# Designing a minibinder against a rhamnosyl O-methyltransferase

The target is a rhamnosyl O-methyltransferase from Planctomycetales bacterium 4484_123, possibly a single domain of it. Its binding site is a β-strand bordered by loops and by helices bearing hydrophobic residues and arginines.

Target sequence: MARRRRRRSRADRAAAAACDAFERWAARYFGDVLRRKVPVHYVDGRPRTLRHVWADGFCPVIYQHRDEAEAFLAVLLGRGLTGTAVEIGLERGGGHMLLRQVCRKVISVERCTYKLLAFARLAPADGRSILICGDSAQRRTVLAVERAAAGPADVLFIDGDHGYQAVRSDYFLYRHLVRPGGVVAFHDTAGRSAEHRDIGILLAQLRRGELDGRRHELCDIVLTGTGVSYEIVTGAEGPEA

Starting binder: MKKVEYMIMILDENLKVTKVGGNSVLVYDKKTKKSETVTLPVNISEQELDVDEEDGGSIYTIKLIKKD

Modelled complex:
């Protein structure tokens, strides 16, 4: 019997289709933003017109490259992690909408009221989006996310403030929400700014067991973008104050 | 049973949220003394605004509920 060659798994094909659906949403989103002059992109505190979907172009809807986003969604799909996602950092809503292509429910936390309300005007009203305006470092925000999730999450995606203390706070305050076998992910893990190096320092400490008494296995997705790194939750995770 | 089509929670102690009709709310920022009327996605929906008093201020929960 001749051996068959397979180019892509079922999860890879589903991830590509999800990114295609995301691009179709983004195309409509551009039209809505332009017609309504909704300020969903900021440079120096001033709104800017969005011009590209992915971060490989100027003024993107999402600060990810497609190849890394596809690879990450393929991890979720291949593991059946399609329930509830929690996202720290909303920005323009691109990450929220990308996660919605594979997850049943997406909860996003954003401290900047203006950014959150701008996206709130454009997000689908289909029962799958929860937007939380609050500081992710505050206990009352953690409790609000717990109530909104109403059970274990499949995914925690950390993409807020990139400073060491902020990323550490987001990780330790929210990781308990994720079920065993679920994913905790960090964006910008291979970026070259000082703040992106701070994320790298945190991940190295986690790998070495320096923060919570155990070594963490982190997988890296580094292709053409600034990288996504993730761990699979192996047991009950507790916050570290 | 009601179906929640969309939910926003506002937990900033400096913000006050008031229902102003239809699918809109008024967001007042006590720090800047500025208000903004926010119109949420327009489908045939009812709006509910819940206010919970907790440590660190009020929590405002805005829900868009599908009619019938």
């Amino acid at each position: 019997m001749a051996r068959r060659r397979r180019r892509r798994s079922r999860a890879d094909r589903a991830a590509a289709a999800a990114c295609d659906a995301f691009e179709r949403w983004a195309a409509r989103y551009f039209g809505d933003v332009l017609r309504r002059k909704v300020p969903v992109h900021y440079v120096d505190g001033r709104p800017r017109t969005l011009r590209h979907v992915w971060a490989d172009g100027f003024c993107p809807v999402i600060y990810q490259h497609r190849d890394e986003a596809e690879a990450f969604l393929a991890v979720l799909l291949g593991r059946g992690l399609t329930g509830t996602a929690v996202e720290i950092g909303l920005e323009r809503g691109g990450g929220h909408m990308l996660l919605r292509q594979v997850c049943r429910k997406v909860i996003s936390v954003e401290r900047c009221t203006y950014k959150l309300l701008a996206f709130a005007r454009l997000a689908p009203a289909d029962g799958r989006s929860i937007l939380i305006c609050g500081d992710s470092a505050q206990r009352r925000t953690v409790l609000a996310v717990e109530r909104a999730a109403a059970g274990p999450a499949d995914v925690l995606f950390i993409d807020g403030d990139h400073g060491y203390q902020a990323v550490r706070s987001d990780y330790f305050l929210y990781r308990h929400l994720v079920r065993p076998g679920g994913v905790v992910a960090f964006h910008d893990t291979a970026g070259r700014s000082a703040e992106h190096r701070d994320i790298g320092i945190l991940l190295a400490q986690l790998r070495r067991g320096e923060l919570d008494g155990r070594r963490h296995e982190l997988c890296d997705i580094v292709l053409t973008g600034t990288g996504v790194s993730y761990e699979i939750v192996t047991g009950a995770e507790g916050p570290e104050a | 049973m009601k179906k929640v089509e969309y939910m926003i929670m506002i937990l900033d102690e400096n913000l006050k949220v008031t229902k102003v009709g239809g699918n809109s709310v008024l967001v007042y920022d006590k720090k800047t003394k500025k208000s903004e009327t926010v119109t949420l996605p327009v489908n045939i929906s009812e709006q509910e605004l819940d206010v919970d008093e907790e440590d660190g201020g009020s929590i405002y929960t805005i829900k868009l509920i599908k009619k019938d």

The binder's first strand pairs with target strand S129–C133. The binder has 68 residues, so every residue numbered above 100 belongs to the target. All structures and outcomes here are computed, and none is measured. Each design is made from, and compared with, the running best, initially the starting binder.

## M9E + P41D

Problem: M9 pairs with the backbone of L131 and C133 and rests against I132 and A144. P41, in a loop, lies against R121. What happens when both become acidic?

Solution: The pair is computed to be strongly unfavorable, and no reliable pose emerges. Placing a charge in the hydrophobic surroundings of M9 is one likely cost.

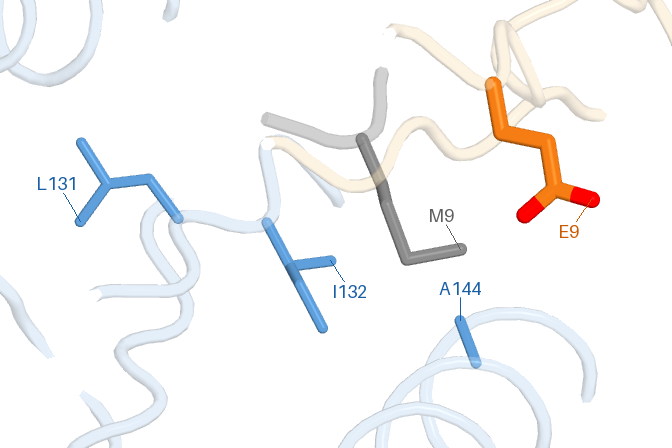
M9E overlaid on the earlier pose near L131, I132 and A144, with the old side chain gray, the new one orange and target residues blue. These views use one predicted model apiece and draw its polar contacts as dashes; the text follows the consensus of the predictions, so the two can differ.

## Y6L + N43D

Problem: First-strand Y6 hydrogen-bonds to the A120 backbone and contacts A120, A123 and A125. Loop residue N43 grazes A125. How do leucine and aspartate compare?

Solution: Predicted affinity is essentially unchanged, so neither mutation is kept. L6 meets A123, S129 and L131, while D43 has no lasting contact. New hydrophobic packing may offset the lost hydrogen bond.

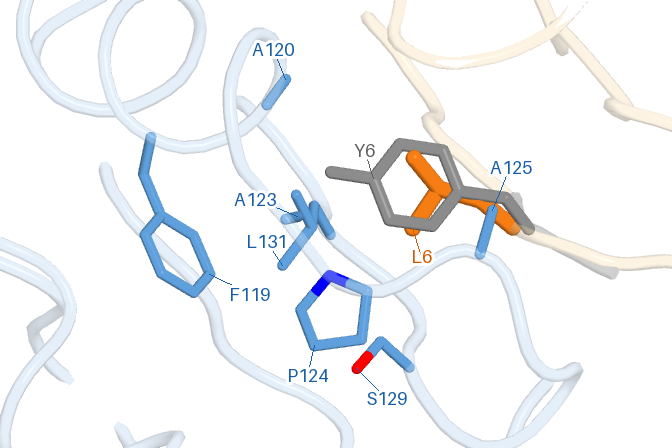
Y6L among F119, A120, A123, P124, A125, S129 and L131.

## V27Y + T37Y

Problem: V27, on the third strand, touches L117, and T37, on the fourth, brushes R121. What do tyrosines do here?

Solution: They are expected to reduce affinity sharply. The binder cannot be placed with confidence, so crowding by the larger rings is only a guess.

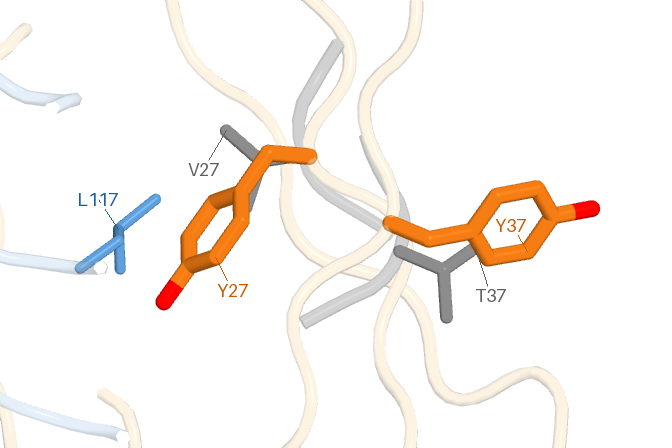
V27Y + T37Y overlaid on the earlier pose, with L117.

## E5D + L11I

Problem: First-strand E5 contacts A125 and pairs with the D126 and G127 backbone. Just past that strand, L11 lies against R140, and its backbone hydrogen-bonds to C133 and R140. Do conservative mutations matter here?

Solution: This design is computed to be unfavorable and has no dependable pose. Isoleucine branches close to the backbone and might disturb the loop, but its effect is not isolated.

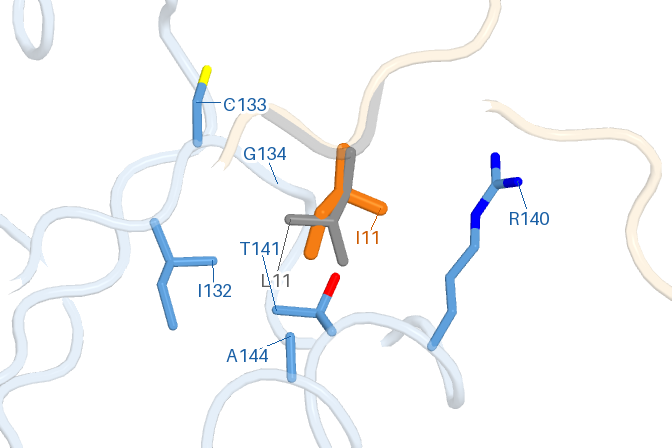
L11I near I132, C133, G134, R140, T141 and A144.

## L11W + G57D

Problem: L11 engages C133 and R140, while G57, in another loop, only skims R140. How do a large ring and an acid fare near this arginine?

Solution: The mutations are expected to reduce affinity greatly, and the binding mode is uncertain. Tryptophan may fit poorly, or the other loop may need glycine's flexibility.

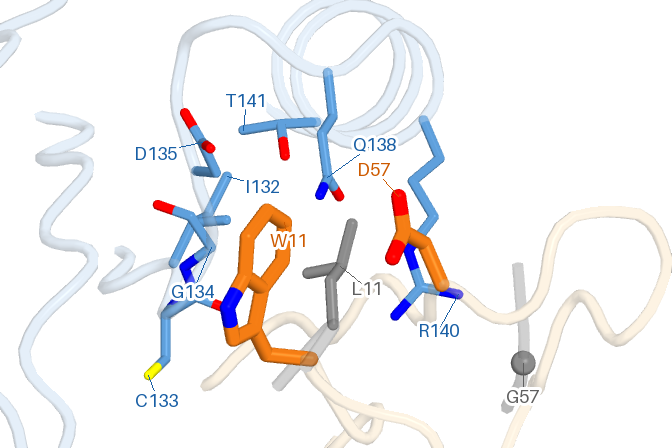
L11W + G57D overlaid on the earlier pose near I132, C133, D135, Q138 and R140.

## L11F + D12N

Problem: L11 sits against R140, and neighboring D12 lightly touches T113, C133 and R140. What follows from phenylalanine and a neutral amide?

Solution: The result is computed to be highly unfavorable, with no trustworthy pose. All three replacements of L11 have fared badly, suggesting that leucine's shape matters, although each comes with a second mutation.

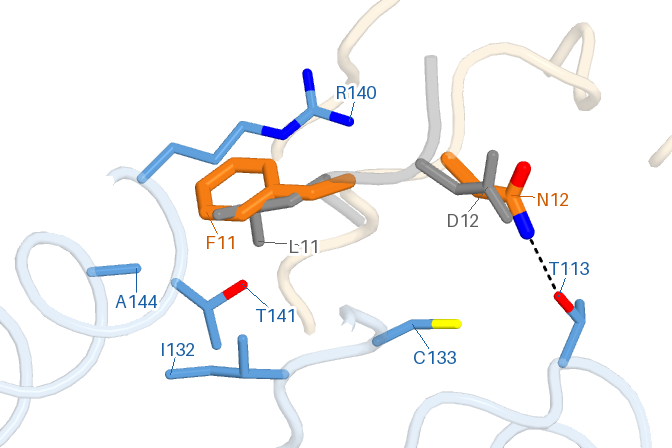
L11F + D12N with T113, I132, C133, R140, T141 and A144.

## L40V + S58K

Problem: Loop residue L40 makes marginal contact with A120, as sixth-strand S58 does with R140. How sensitive are these positions?

Solution: Changing both is expected to reduce affinity substantially. No convincing pose is available to explain this, though lysine could be repelled by R140.

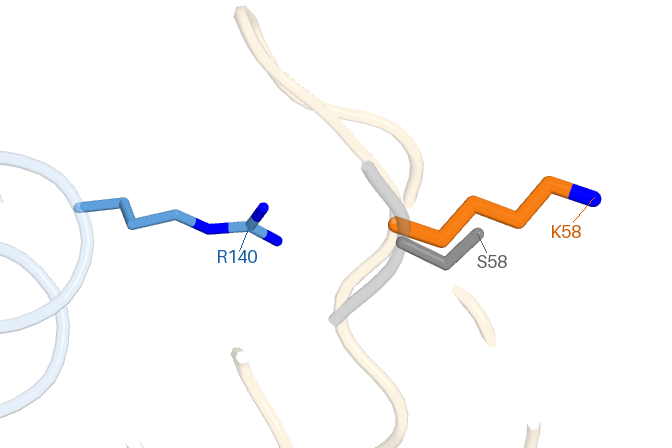
S58K beside R140.

## E5D + Y6L

Problem: E5 pairs with D126 and G127, and Y6 contacts A120, A123 and A125. What happens when these two earlier mutations are combined?

Solution: Together they are expected to enhance affinity, and this design becomes the running best. D5 keeps the backbone pairing, and L6 settles against A123, A125 and S129. K66 now touches A125 and hydrogen-bonds to its backbone, while V27 leaves L117. The smaller side chains may seat the binder better against the target loop, but neither earns the credit alone.

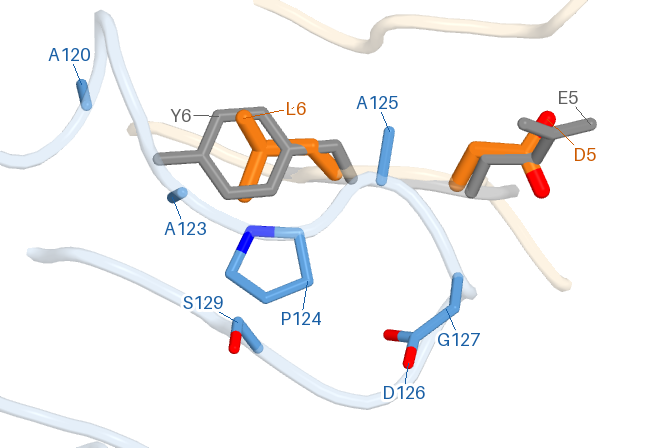
E5D + Y6L with A120, the A123–G127 loop and S129.

## D5E + T37I

Problem: D5 contacts A125 and pairs with D126 and G127, while T37 hardly reaches R121. What comes of restoring glutamate and adding isoleucine?

Solution: The change is computed to be neutral and is not carried forward. Both positions keep their contacts, V27 regains L117, and K66 lets go of A125. Either acid probably serves at position 5 because its hydrogen bonds use the backbone.

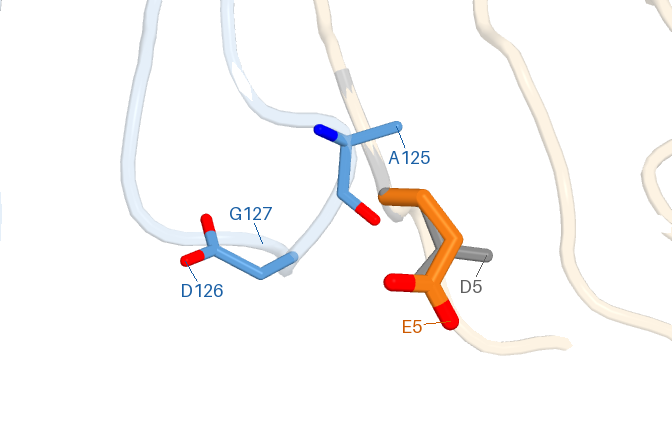
D5E beside A125, D126 and G127.

## D5E + Y60H

Problem: D5 lies along A125–G127, whereas sixth-strand Y60 has no persistent target contact. What if glutamate returns alongside a histidine at position 60?

Solution: This pair is computed to be strongly favorable, making the running best the starting binder with Y6L + Y60H. E5 adds packing against D126, L11 gains it against I132 and C133, and E13 forms a salt bridge with R140. G56 loses its hydrogen bond to R140, and K66 leaves A125.

Since D5E gives no gain alongside T37I, Y60H may be the important change. H60 has no steady target contact either, so any effect is presumably indirect, perhaps through the binder's fold.

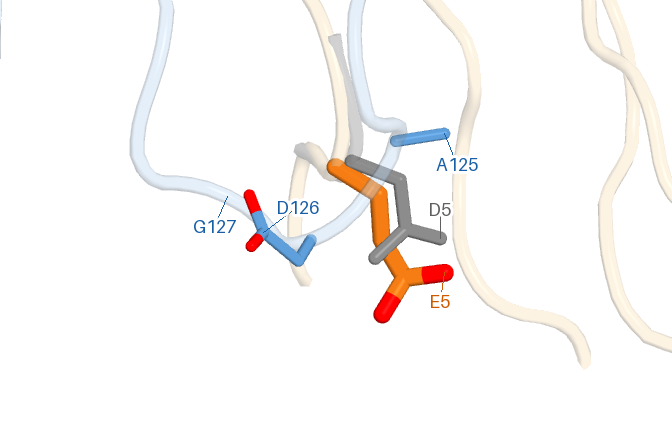
D5E with target loop residues A125, D126 and G127.

## E13W + V38W

Problem: Loop residue E13 forms a salt bridge with R140, and fourth-strand V38 rests on L117 and R121. How does tryptophan serve at both positions?

Solution: Expected affinity is greatly reduced. W13 touches R140 without pairing charges, and W38 extends to Y114 and A118. The E36–R121 salt bridge, L40–A120 contact and Q47–A125 hydrogen bond disappear. The added bulk apparently displaces more than it contributes.

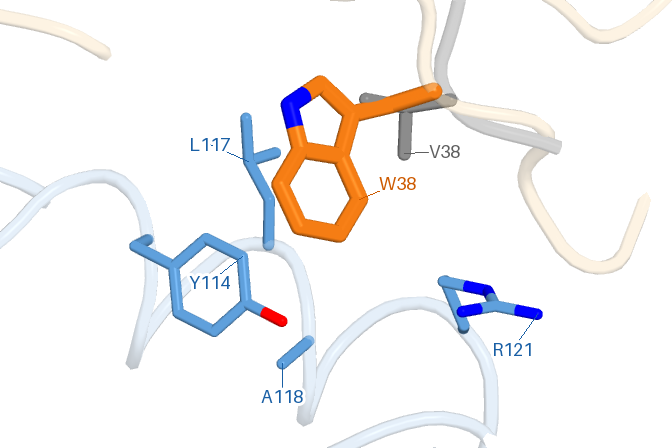
V38W with Y114, L117, A118 and R121.

## M9I + E13D

Problem: M9 nestles against I132 and A144, and E13 pairs with R140. What if both change shape but keep their chemical character?

Solution: Predicted affinity holds about level, and the running best stands. I9 retains the strand pairing and I132 but loses A144, while D13 still bridges to R140. The L11–C133 packing and E54–R147 salt bridge also drop out. Preserving hydrophobicity and charge may be enough with side chains of modest size.

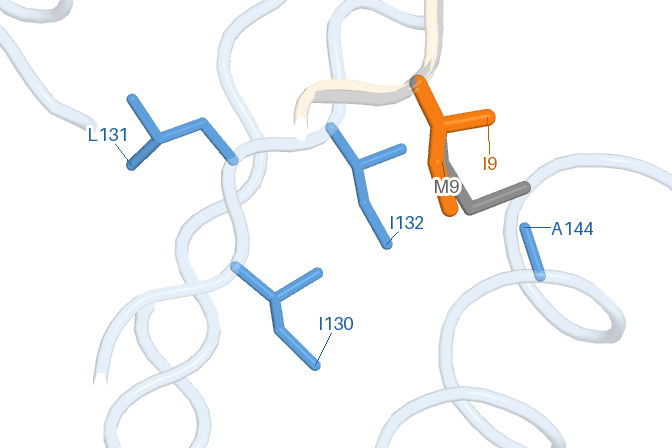
M9I near I130, L131, I132 and A144.

## L6K + Q47K

Problem: L6 contacts A123, A125 and S129, and fifth-strand Q47 hydrogen-bonds to the A125 backbone. How does this target loop receive two lysines?

Solution: They are computed to be very unfavorable. K6 hydrogen-bonds to the A120 and A123 backbone but leaves S129, and K47 merely grazes A125. The new bonds probably fail to repay the cost of partly burying a charge and losing the Q47 bond.

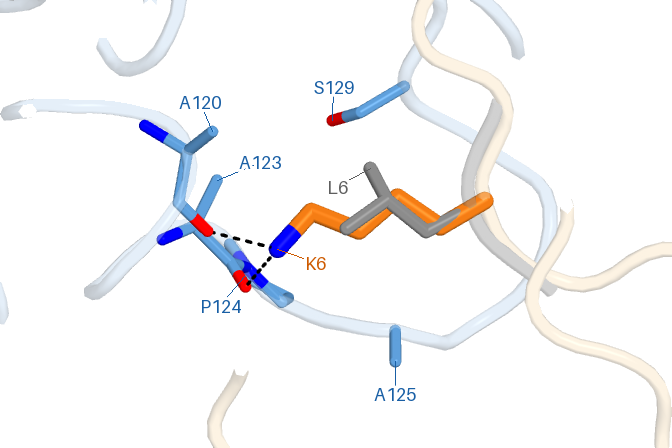
L6K among A120, A123, P124, A125 and S129.

## E36P + E54W

Problem: E36, on the fourth strand, and E54, on the fifth, form salt bridges with R121 and R147, respectively. What is the effect of uncharged replacements?

Solution: A large reduction in affinity is expected. P36 makes no stable contact, and W54 scarcely meets R147. The lost bridges may contribute, although M9I + E13D loses the one to R147 without a net penalty. Proline, which lacks a backbone NH, may also disrupt its strand.

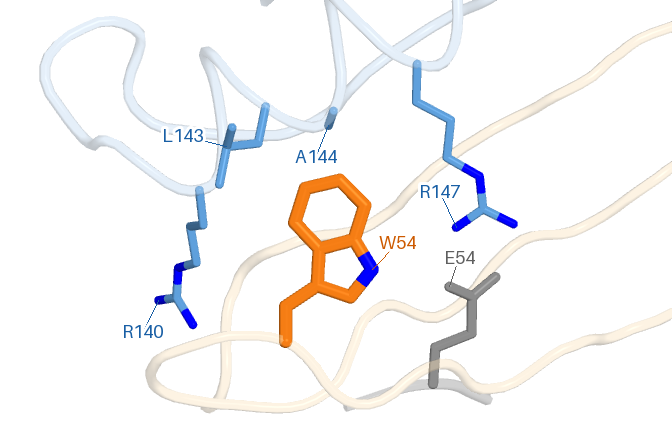
E54W near R140, L143, A144 and R147, with the old binder overlaid on the new pose.

## E5Y + I8F

Problem: On the first strand, E5 lies against A125 and D126, and I8 against A120 and L131. How do aromatic side chains compare?

Solution: The design is computed to be markedly unfavorable. Y5 keeps its backbone bonds but loses packing with D126, and F8 additionally reaches L116. Despite new L11–G134 and S58–R140 contacts, the M7–S129 and Q47–A125 hydrogen bonds break, suggesting that the rings disturb how the strands meet.

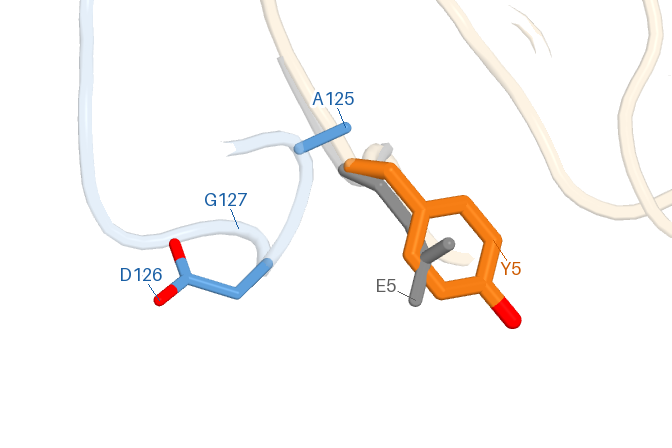
E5Y beside A125, D126 and G127.

## V4P + M9F

Problem: V4, just before the first strand, brushes G127, while M9 contacts I132 and A144. What do proline and phenylalanine bring?

Solution: They are expected to reduce affinity steeply. P4 skims A125, and F9 keeps its backbone pairing but trades A144 for I130. The I8–A120 contact and Q47–A125 hydrogen bond vanish. Either proline's rigidity or the ring's bulk could shift the strand.

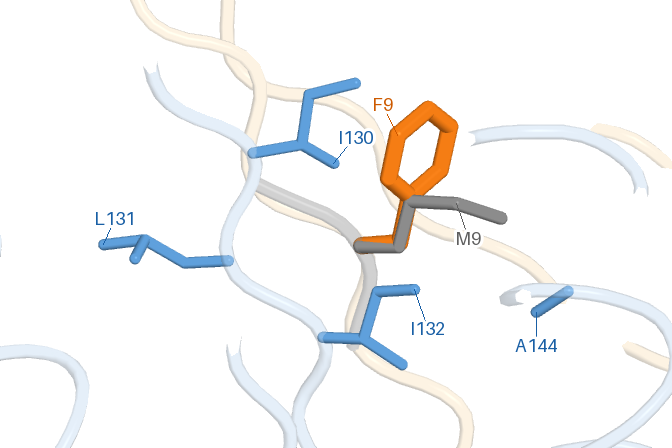
M9F with I130, L131, I132 and A144.

## L6I + I10R

Problem: L6 rests against A123, A125 and S129, and I10, farther along the strand, touches C133. What results from an isomer at one position and a positive charge at the other?

Solution: The combination is computed to be strongly unfavorable, leaving the pose unresolved. Arginine plausibly suits neither the nonpolar contact nor the arginine-rich site, though L6I may also contribute.

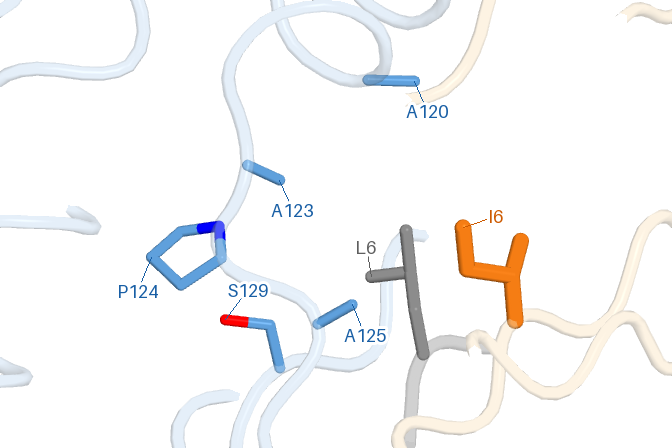
L6I overlaid on the earlier pose near A120, A123, P124, A125 and S129.

## Y6L + Y60H: the overall best

The best design carries Y6L + Y60H, with position 5 back at glutamate. Its interface is confidently predicted, and its mutations are expected to enhance affinity greatly over the start.

Final binder: MKKVELMIMILDENLKVTKVGGNSVLVYDKKTKKSETVTLPVNISEQELDVDEEDGGSIHTIKLIKKD

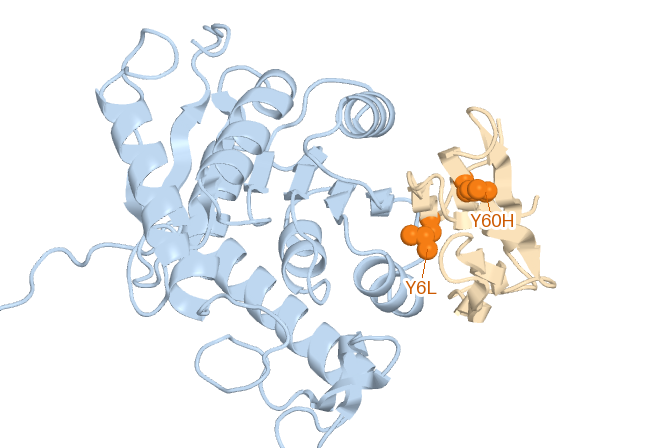
The final complex, with the target pale blue, the binder pale orange and the Y6L and Y60H side chains as orange spheres.

## What this target wants from a binder

The predictions favor a binder whose residues 5–11 pair through their backbone with the target's D126–C133 stretch. Position 5 accepts either acid. The rest suits nonaromatic hydrophobic side chains: L6 by A123 and A125, M7 on I130, I8 on A120 and L131, methionine or isoleucine at 9 on I132, I10 on C133, and L11 between the target strand and R140.

Around this core, the favored design places acids opposite arginines: glutamate or aspartate at 13 for R140, E36 for R121 and the seemingly more dispensable E54 for R147. L15, V38, L40 and P41 cover the T113–R121 helix, and Q47 hydrogen-bonds to A125. Histidine at 60 may help indirectly.

Although the evidence comes from paired mutations, the predictions argue against charges at positions 6, 9 and 10, replacing L11, adding prolines in or beside strands, and introducing large aromatic rings at the interface, even where they touch more of the target.